Researcher: The target is dynein light chain from Eutreptiella gymnastica: MASAVDKKEKEGENVTVTDRKATVIKSEMSEEMTANATRWCNQALDKCKEGTPNQEREIAKHVKEQFDKQYGATWHCGFGSNFGAHVTYEEGRFLLFNVGQYNLILWKHM

The starting nanobody, numbered sequentially, is: DVQLQESGGGLVQAGGSLRLSCAASGSSLDFYYVGWWRQAPGKEREFVARILLGSDTKLADSVKGRFTISIDSAENTLALQMNRLKPEDTAVYYCFAVLGGKYWGQGTQVTVSS

Modeller: All structures and binding effects here are computed, not measured.

Researcher: The first trial is S28R/Y32E/G100Y. Binder S28 has a backbone hydrogen bond with target D19, as G100 does with target N36. Binder Y32 hydrogen-bonds to target D19 and N42 and lies against T38 and R39. Would you expect these replacements to help engagement?

Modeller: No, they should hinder it greatly, so the starting design remains the baseline. The variant has no reliable placement on the target, and no single replacement can be blamed.

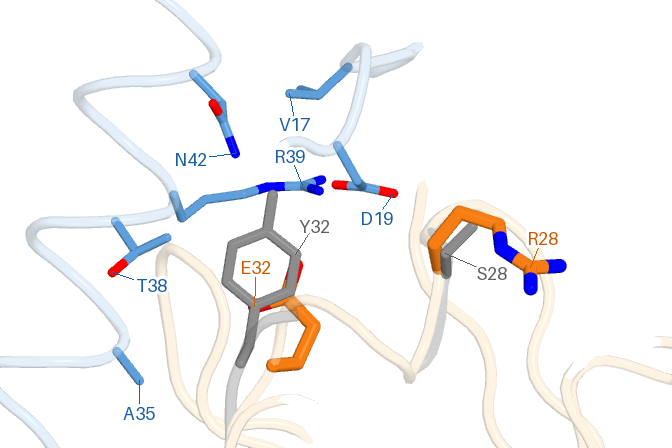
Y32E and S28R overlaid on the earlier pose near target D19, R39 and N42, with old side chains gray, new ones orange and target residues blue. Each close-up shows one of several predicted models, with close polar atoms joined by dashes; the text goes by what most predictions agree on, which may be fewer bonds.

Researcher: Binder F31 rests on target D19, R20 and K21, while G100 and G101 make backbone hydrogen bonds with target N36. Is F31Y/G100S/G101F enhancing, neutral or detrimental for affinity?

Modeller: Strongly detrimental, by prediction. No convincing complex emerges. Side chains may crowd the glycine stretch of CDR3, but the effect of F31Y cannot be separated out.

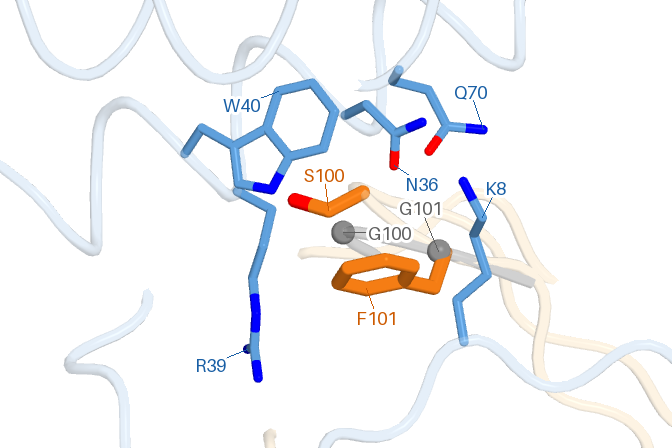
G100S and G101F overlaid on the earlier pose, near target N36, R39 and W40.

Researcher: Binder R50, in CDR2, forms a salt bridge with target E31. Is binding better after R50K, or not?

Modeller: It's predicted to be much worse, with no dependable pose. Lysine keeps the charge, so the bridge probably needs arginine's reach or its broad hydrogen-bonding tip.

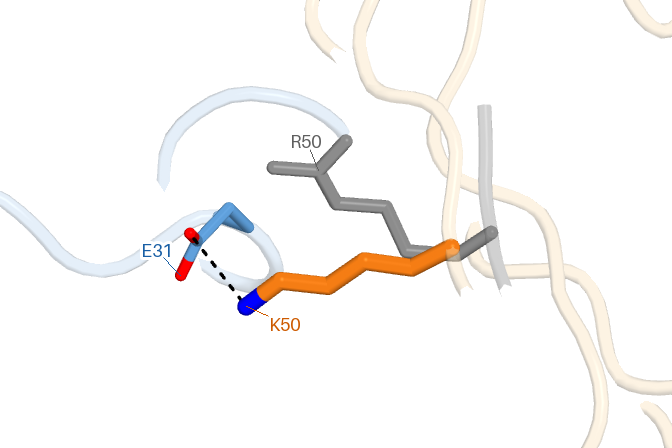
R50K beside target E31.

Researcher: Is binding impaired by G100N alone, where the binder's backbone meets target N36?

Modeller: Yes, severely in the model, and the binder's placement becomes uncertain. Even a modest polar side chain may not fit this part of the loop.

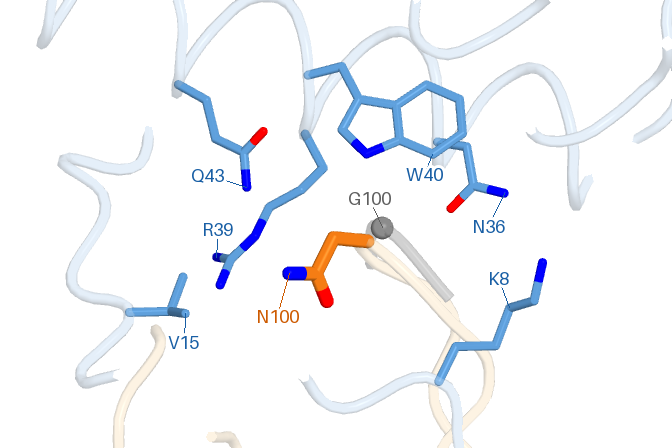
G100N overlaid on the earlier pose, near target N36, R39 and W40.

Researcher: Tell me whether G100W, at that same contact with target N36, affects binding.

Modeller: It seems to: predicted binding weakens sharply, again without a trustworthy pose. Asparagine and tryptophan fare badly alone, as do serine and tyrosine in combinations, suggesting a need for glycine's small size or backbone freedom.

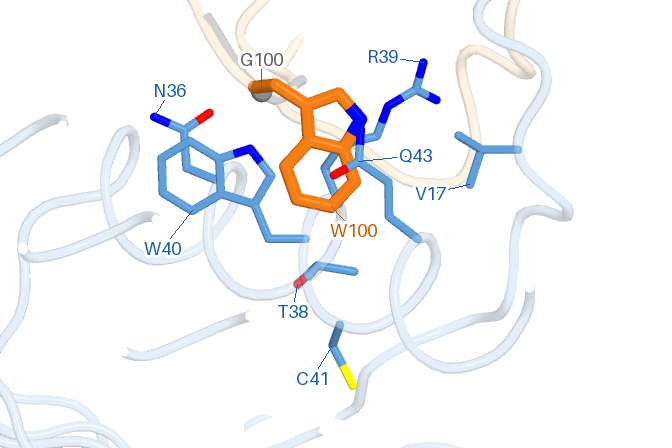
G100W overlaid on the earlier pose, near target N36, W40 and Q43.

Researcher: F31G removes the CDR1 ring lying on target D19, R20 and K21. Would the binder lose grip?

Modeller: No, its modelled grip would tighten, and this becomes the baseline. G31 only grazes target K21 and T38, and binder S28 loses its backbone bond with target D19. However, binder D30 gains a salt bridge to target K21, and binder L53 settles against target T34. Removing the ring may let these neighbours approach.

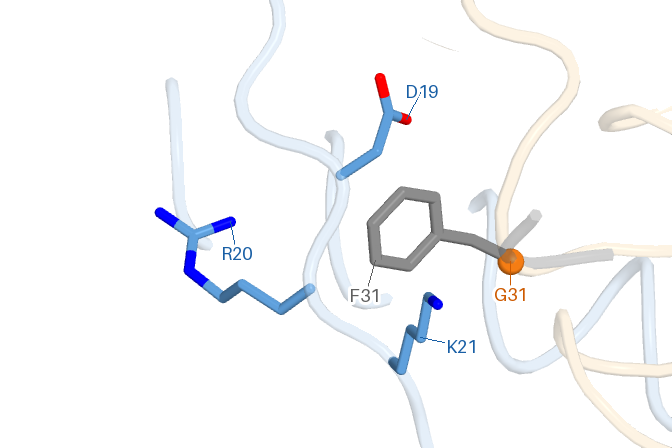
F31G beside target D19, R20 and K21.

Researcher: Binder Y32 started out bonded to target D19 and N42 and resting on T38 and R39. Would you expect Y32I to help engagement?

Modeller: No, it should hinder it badly. There is no credible bound arrangement. Isoleucine has neither the flat ring nor the hydroxyl, so it probably cannot combine packing with hydrogen bonding as tyrosine does.

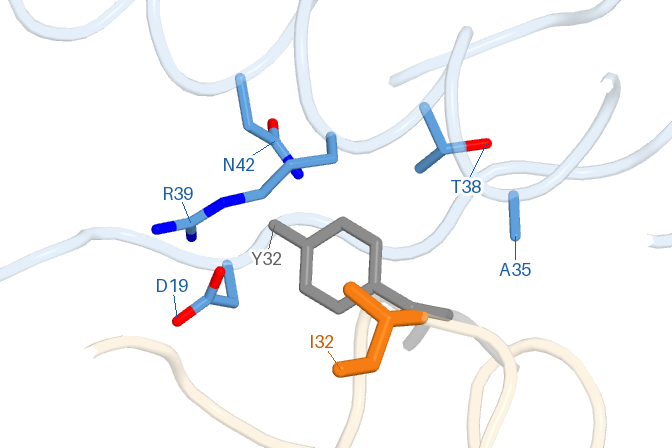
Y32I overlaid on the earlier pose, near target D19, T38, R39 and N42.

Researcher: Binder G31 just brushes target K21 and T38. How would you classify G31N for affinity?

Modeller: Highly detrimental, as computed. N31 leans on target D19, and binder S28 and L53 gain backbone bonds with target D19 and K21, respectively. But S28's previous hydrogen bond goes, along with binder D30's salt bridge and L53's packing against target T34. Those last contacts are also absent with phenylalanine, so a side chain here may obstruct them.

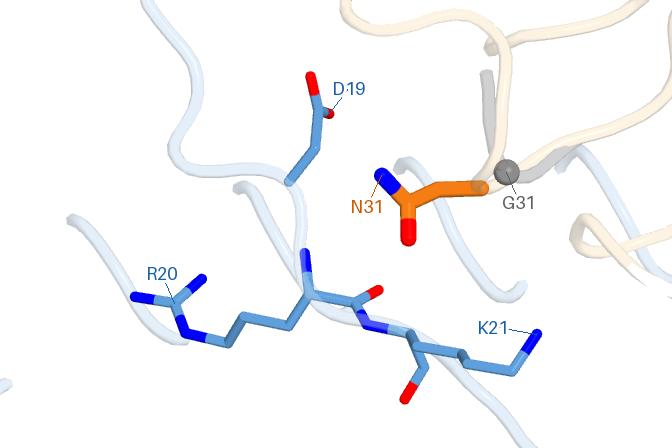
G31N beside target D19, R20 and K21.

Researcher: Binder V98, in CDR3, sits against target E32 and A35. Is binding better after V98T?

Modeller: No, it's expected to be far worse, with no settled pose. Threonine is similar in shape but trades a methyl for a hydroxyl, which probably suits the nonpolar contact with target A35 poorly.

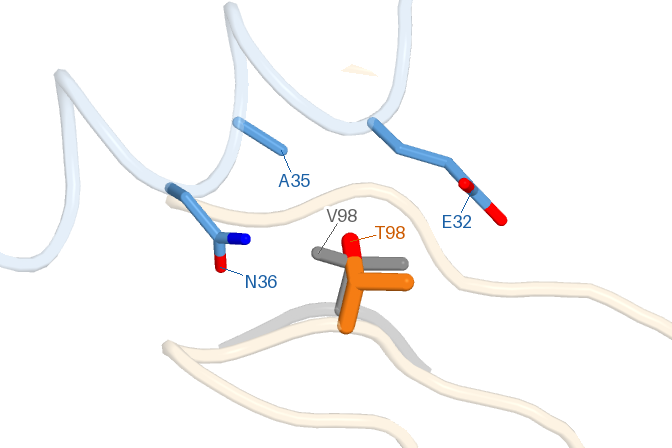
V98T overlaid on the earlier pose, near target E32, A35 and N36.

Researcher: Binder L52, in CDR2, lies against target E31. Is binding impaired by L52F?

Modeller: Not at all; predicted binding is enhanced, and L52F joins the baseline. F52 covers target T34 as well as E31, so the broader ring plausibly fits the helix better. Elsewhere, binder G26 gains a backbone bond with target R39, binder S28 loses its hydrogen bond to target D19, and binder D56 comes near the like-charged target E31.

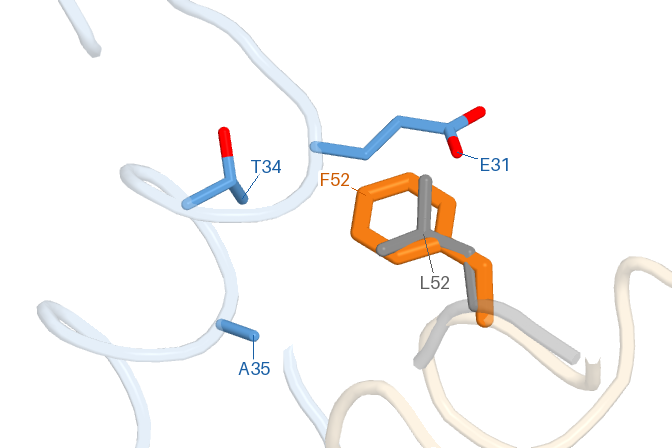
L52F beside target E31, T34 and A35.

Researcher: Binder G101 has a backbone bond with target N36. Tell me whether G101N affects binding.

Modeller: It doesn't appear to in the predictions, so the baseline keeps glycine. N101 skims target Q70, binder G100 gains a backbone bond with that residue, and binder L99 rests on target R39. Binder G26 loses its bond with target R39, and binder V98 leaves target A35. The gains and losses may cancel.

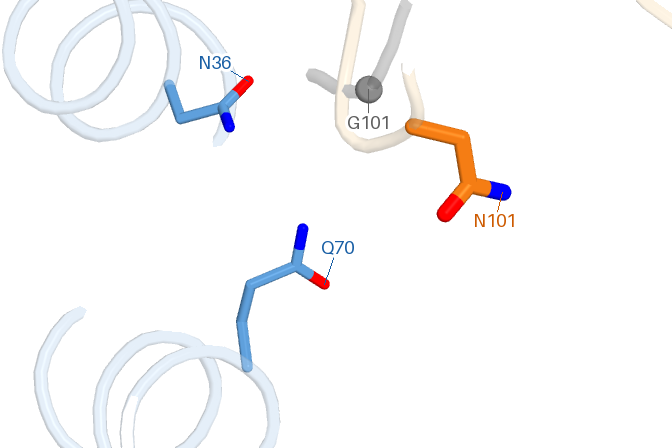
G101N beside target N36 and Q70.

Researcher: Binder Y33, in CDR1, presses against target E31. If the Y33H variant were made, would it lose grip?

Modeller: Yes, its predicted grip would loosen greatly, leaving no reliable pose. The smaller, more polar ring may fail to cover target E31 next to the salt bridge from binder R50.

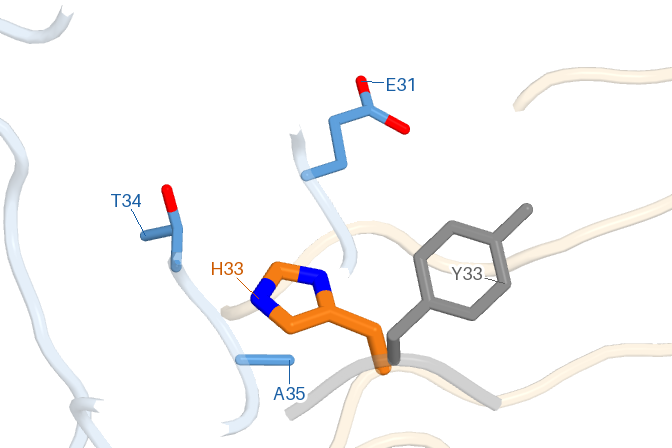
Y33H overlaid on the earlier pose, near target E31, T34 and A35.

Researcher: Binder F52 covers target E31 and T34, G54 grazes target K21, and V98 meets target E32 and A35. Would you expect F52R/G54N/V98R to help?

Modeller: No, it should hinder engagement severely, and the new contacts cannot be placed. Arginines might seem suited to the nearby glutamates, but they replace hydrophobic packing residues. That may be the cost, though no replacement is isolated here.

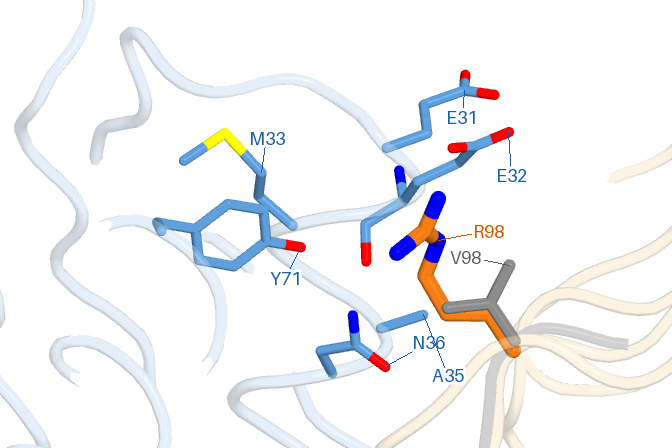
V98R overlaid on the earlier pose, near target E31, E32 and A35.

Researcher: Classify F52M, which replaces the binder's ring over target E31 and T34: enhancing, neutral or detrimental?

Modeller: Very detrimental to predicted affinity, with no well-defined complex. Hydrophobicity alone seems insufficient: flexible methionine may lack the shape that branched leucine or, better, phenylalanine provides.

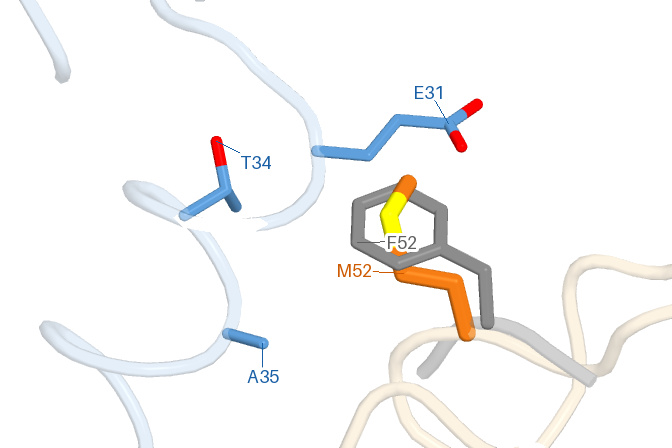
F52M beside target E31, T34 and A35.

Researcher: Binder L99, in CDR3, has a backbone bond with target R39. Is binding better after L99F, or not?

Modeller: It's worse, by prediction. F99 lies against target R39, but the backbone bonds to that arginine from binder positions 99 and 26 disappear, as does binder L53's contact with target T34. Binder S28 gains a backbone bond with target D19, and Y32 meets target A35, apparently without making up the loss.

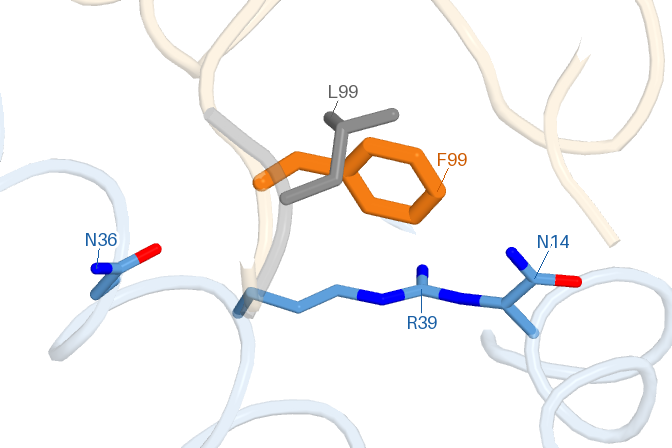
L99F beside target N14, N36 and R39.

Researcher: Binder G26 has a backbone bond with target R39, D56 sits near target E31, and K102 forms a salt bridge with target E32. Is binding impaired by G26D/D56S/K102R?

Modeller: No, it's predicted to improve, and all three enter the baseline. D26 only brushes target R39, S56 has no lasting contact, and R102 keeps the bridge. Binder S28 now rests on target V17, and L99 on target R39. Relief of charge repulsion at binder position 56 is a plausible contributor, but the credit belongs to the set.

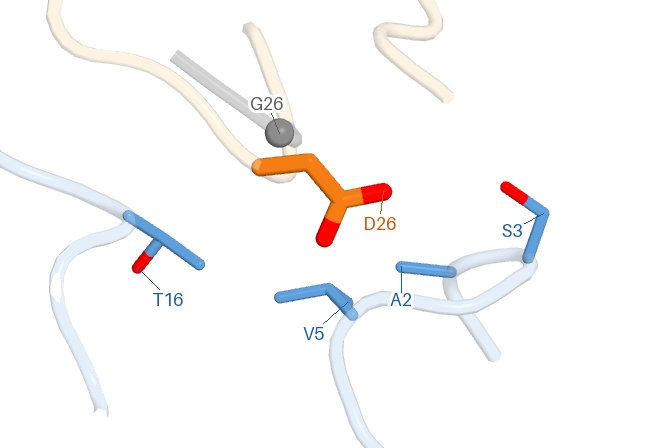
G26D with target A2, S3, V5 and T16.

Researcher: Binder S28 touches target V17, L99 both bonds with and rests on target R39, and G101 bonds with target N36. Tell me whether S28D/L99F/G101R affects binding.

Modeller: It seems to: computed binding weakens greatly, and no pose is dependable. L99F was already unfavorable alone, aspartate may repel target D19, and arginine may crowd CDR3, but their shares are unknown.

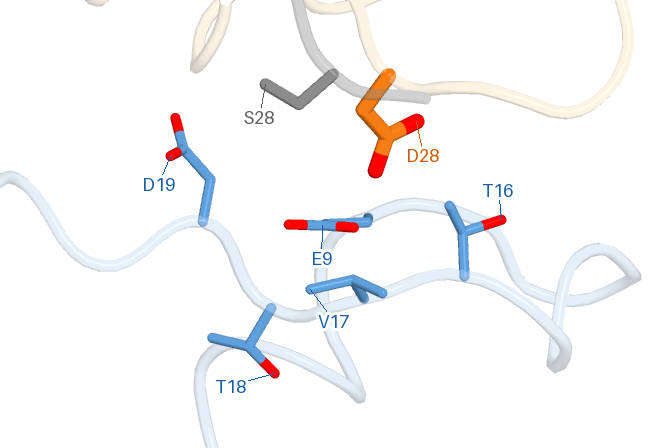
S28D beside target V17, T18 and D19.

Researcher: Which design comes out best overall?

Modeller: The one carrying G26D/F31G/L52F/D56S/K102R. It is predicted to bind far better than the start, with a confidently modelled interface: DVQLQESGGGLVQAGGSLRLSCAASDSSLDGYYVGWWRQAPGKEREFVARIFLGSSTKLADSVKGRFTISIDSAENTLALQMNRLKPEDTAVYYCFAVLGGRYWGQGTQVTVSS

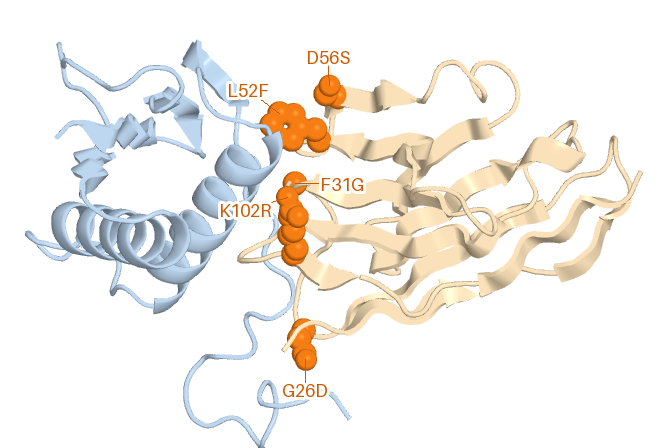
The final complex, with the target pale blue, the binder pale orange and side chains that differ from the start as orange spheres.

Researcher: What does this target want from a binder?

Modeller: The predictions favor close packing along the target helix from E31 to N42, with positive partners for its glutamates. Binder R50 pairs with target E31, where lysine is a poor substitute, and binder R102 pairs with target E32, where lysine also forms the bridge. Packing is best served by aromatic Y32, Y33 and F52 and nonpolar V98 on the binder, with Y32 also hydrogen-bonding to target N42.

They also favor backbone bonds from binder L99, G100 and G101 to target R39 and N36, with binder S27 bonding to R39 as well. Glycine does best at binder position 31, probably by letting D30 reach target K21.

On the binder, the predictions argue against side chains at 31 or 100, polar residues at 98, a ring at 99, methionine at 52, and giving up either interface tyrosine. Position 101 tolerates asparagine without gain. Keeping negative charge away from target E31 may also help, though that rests on a combined change.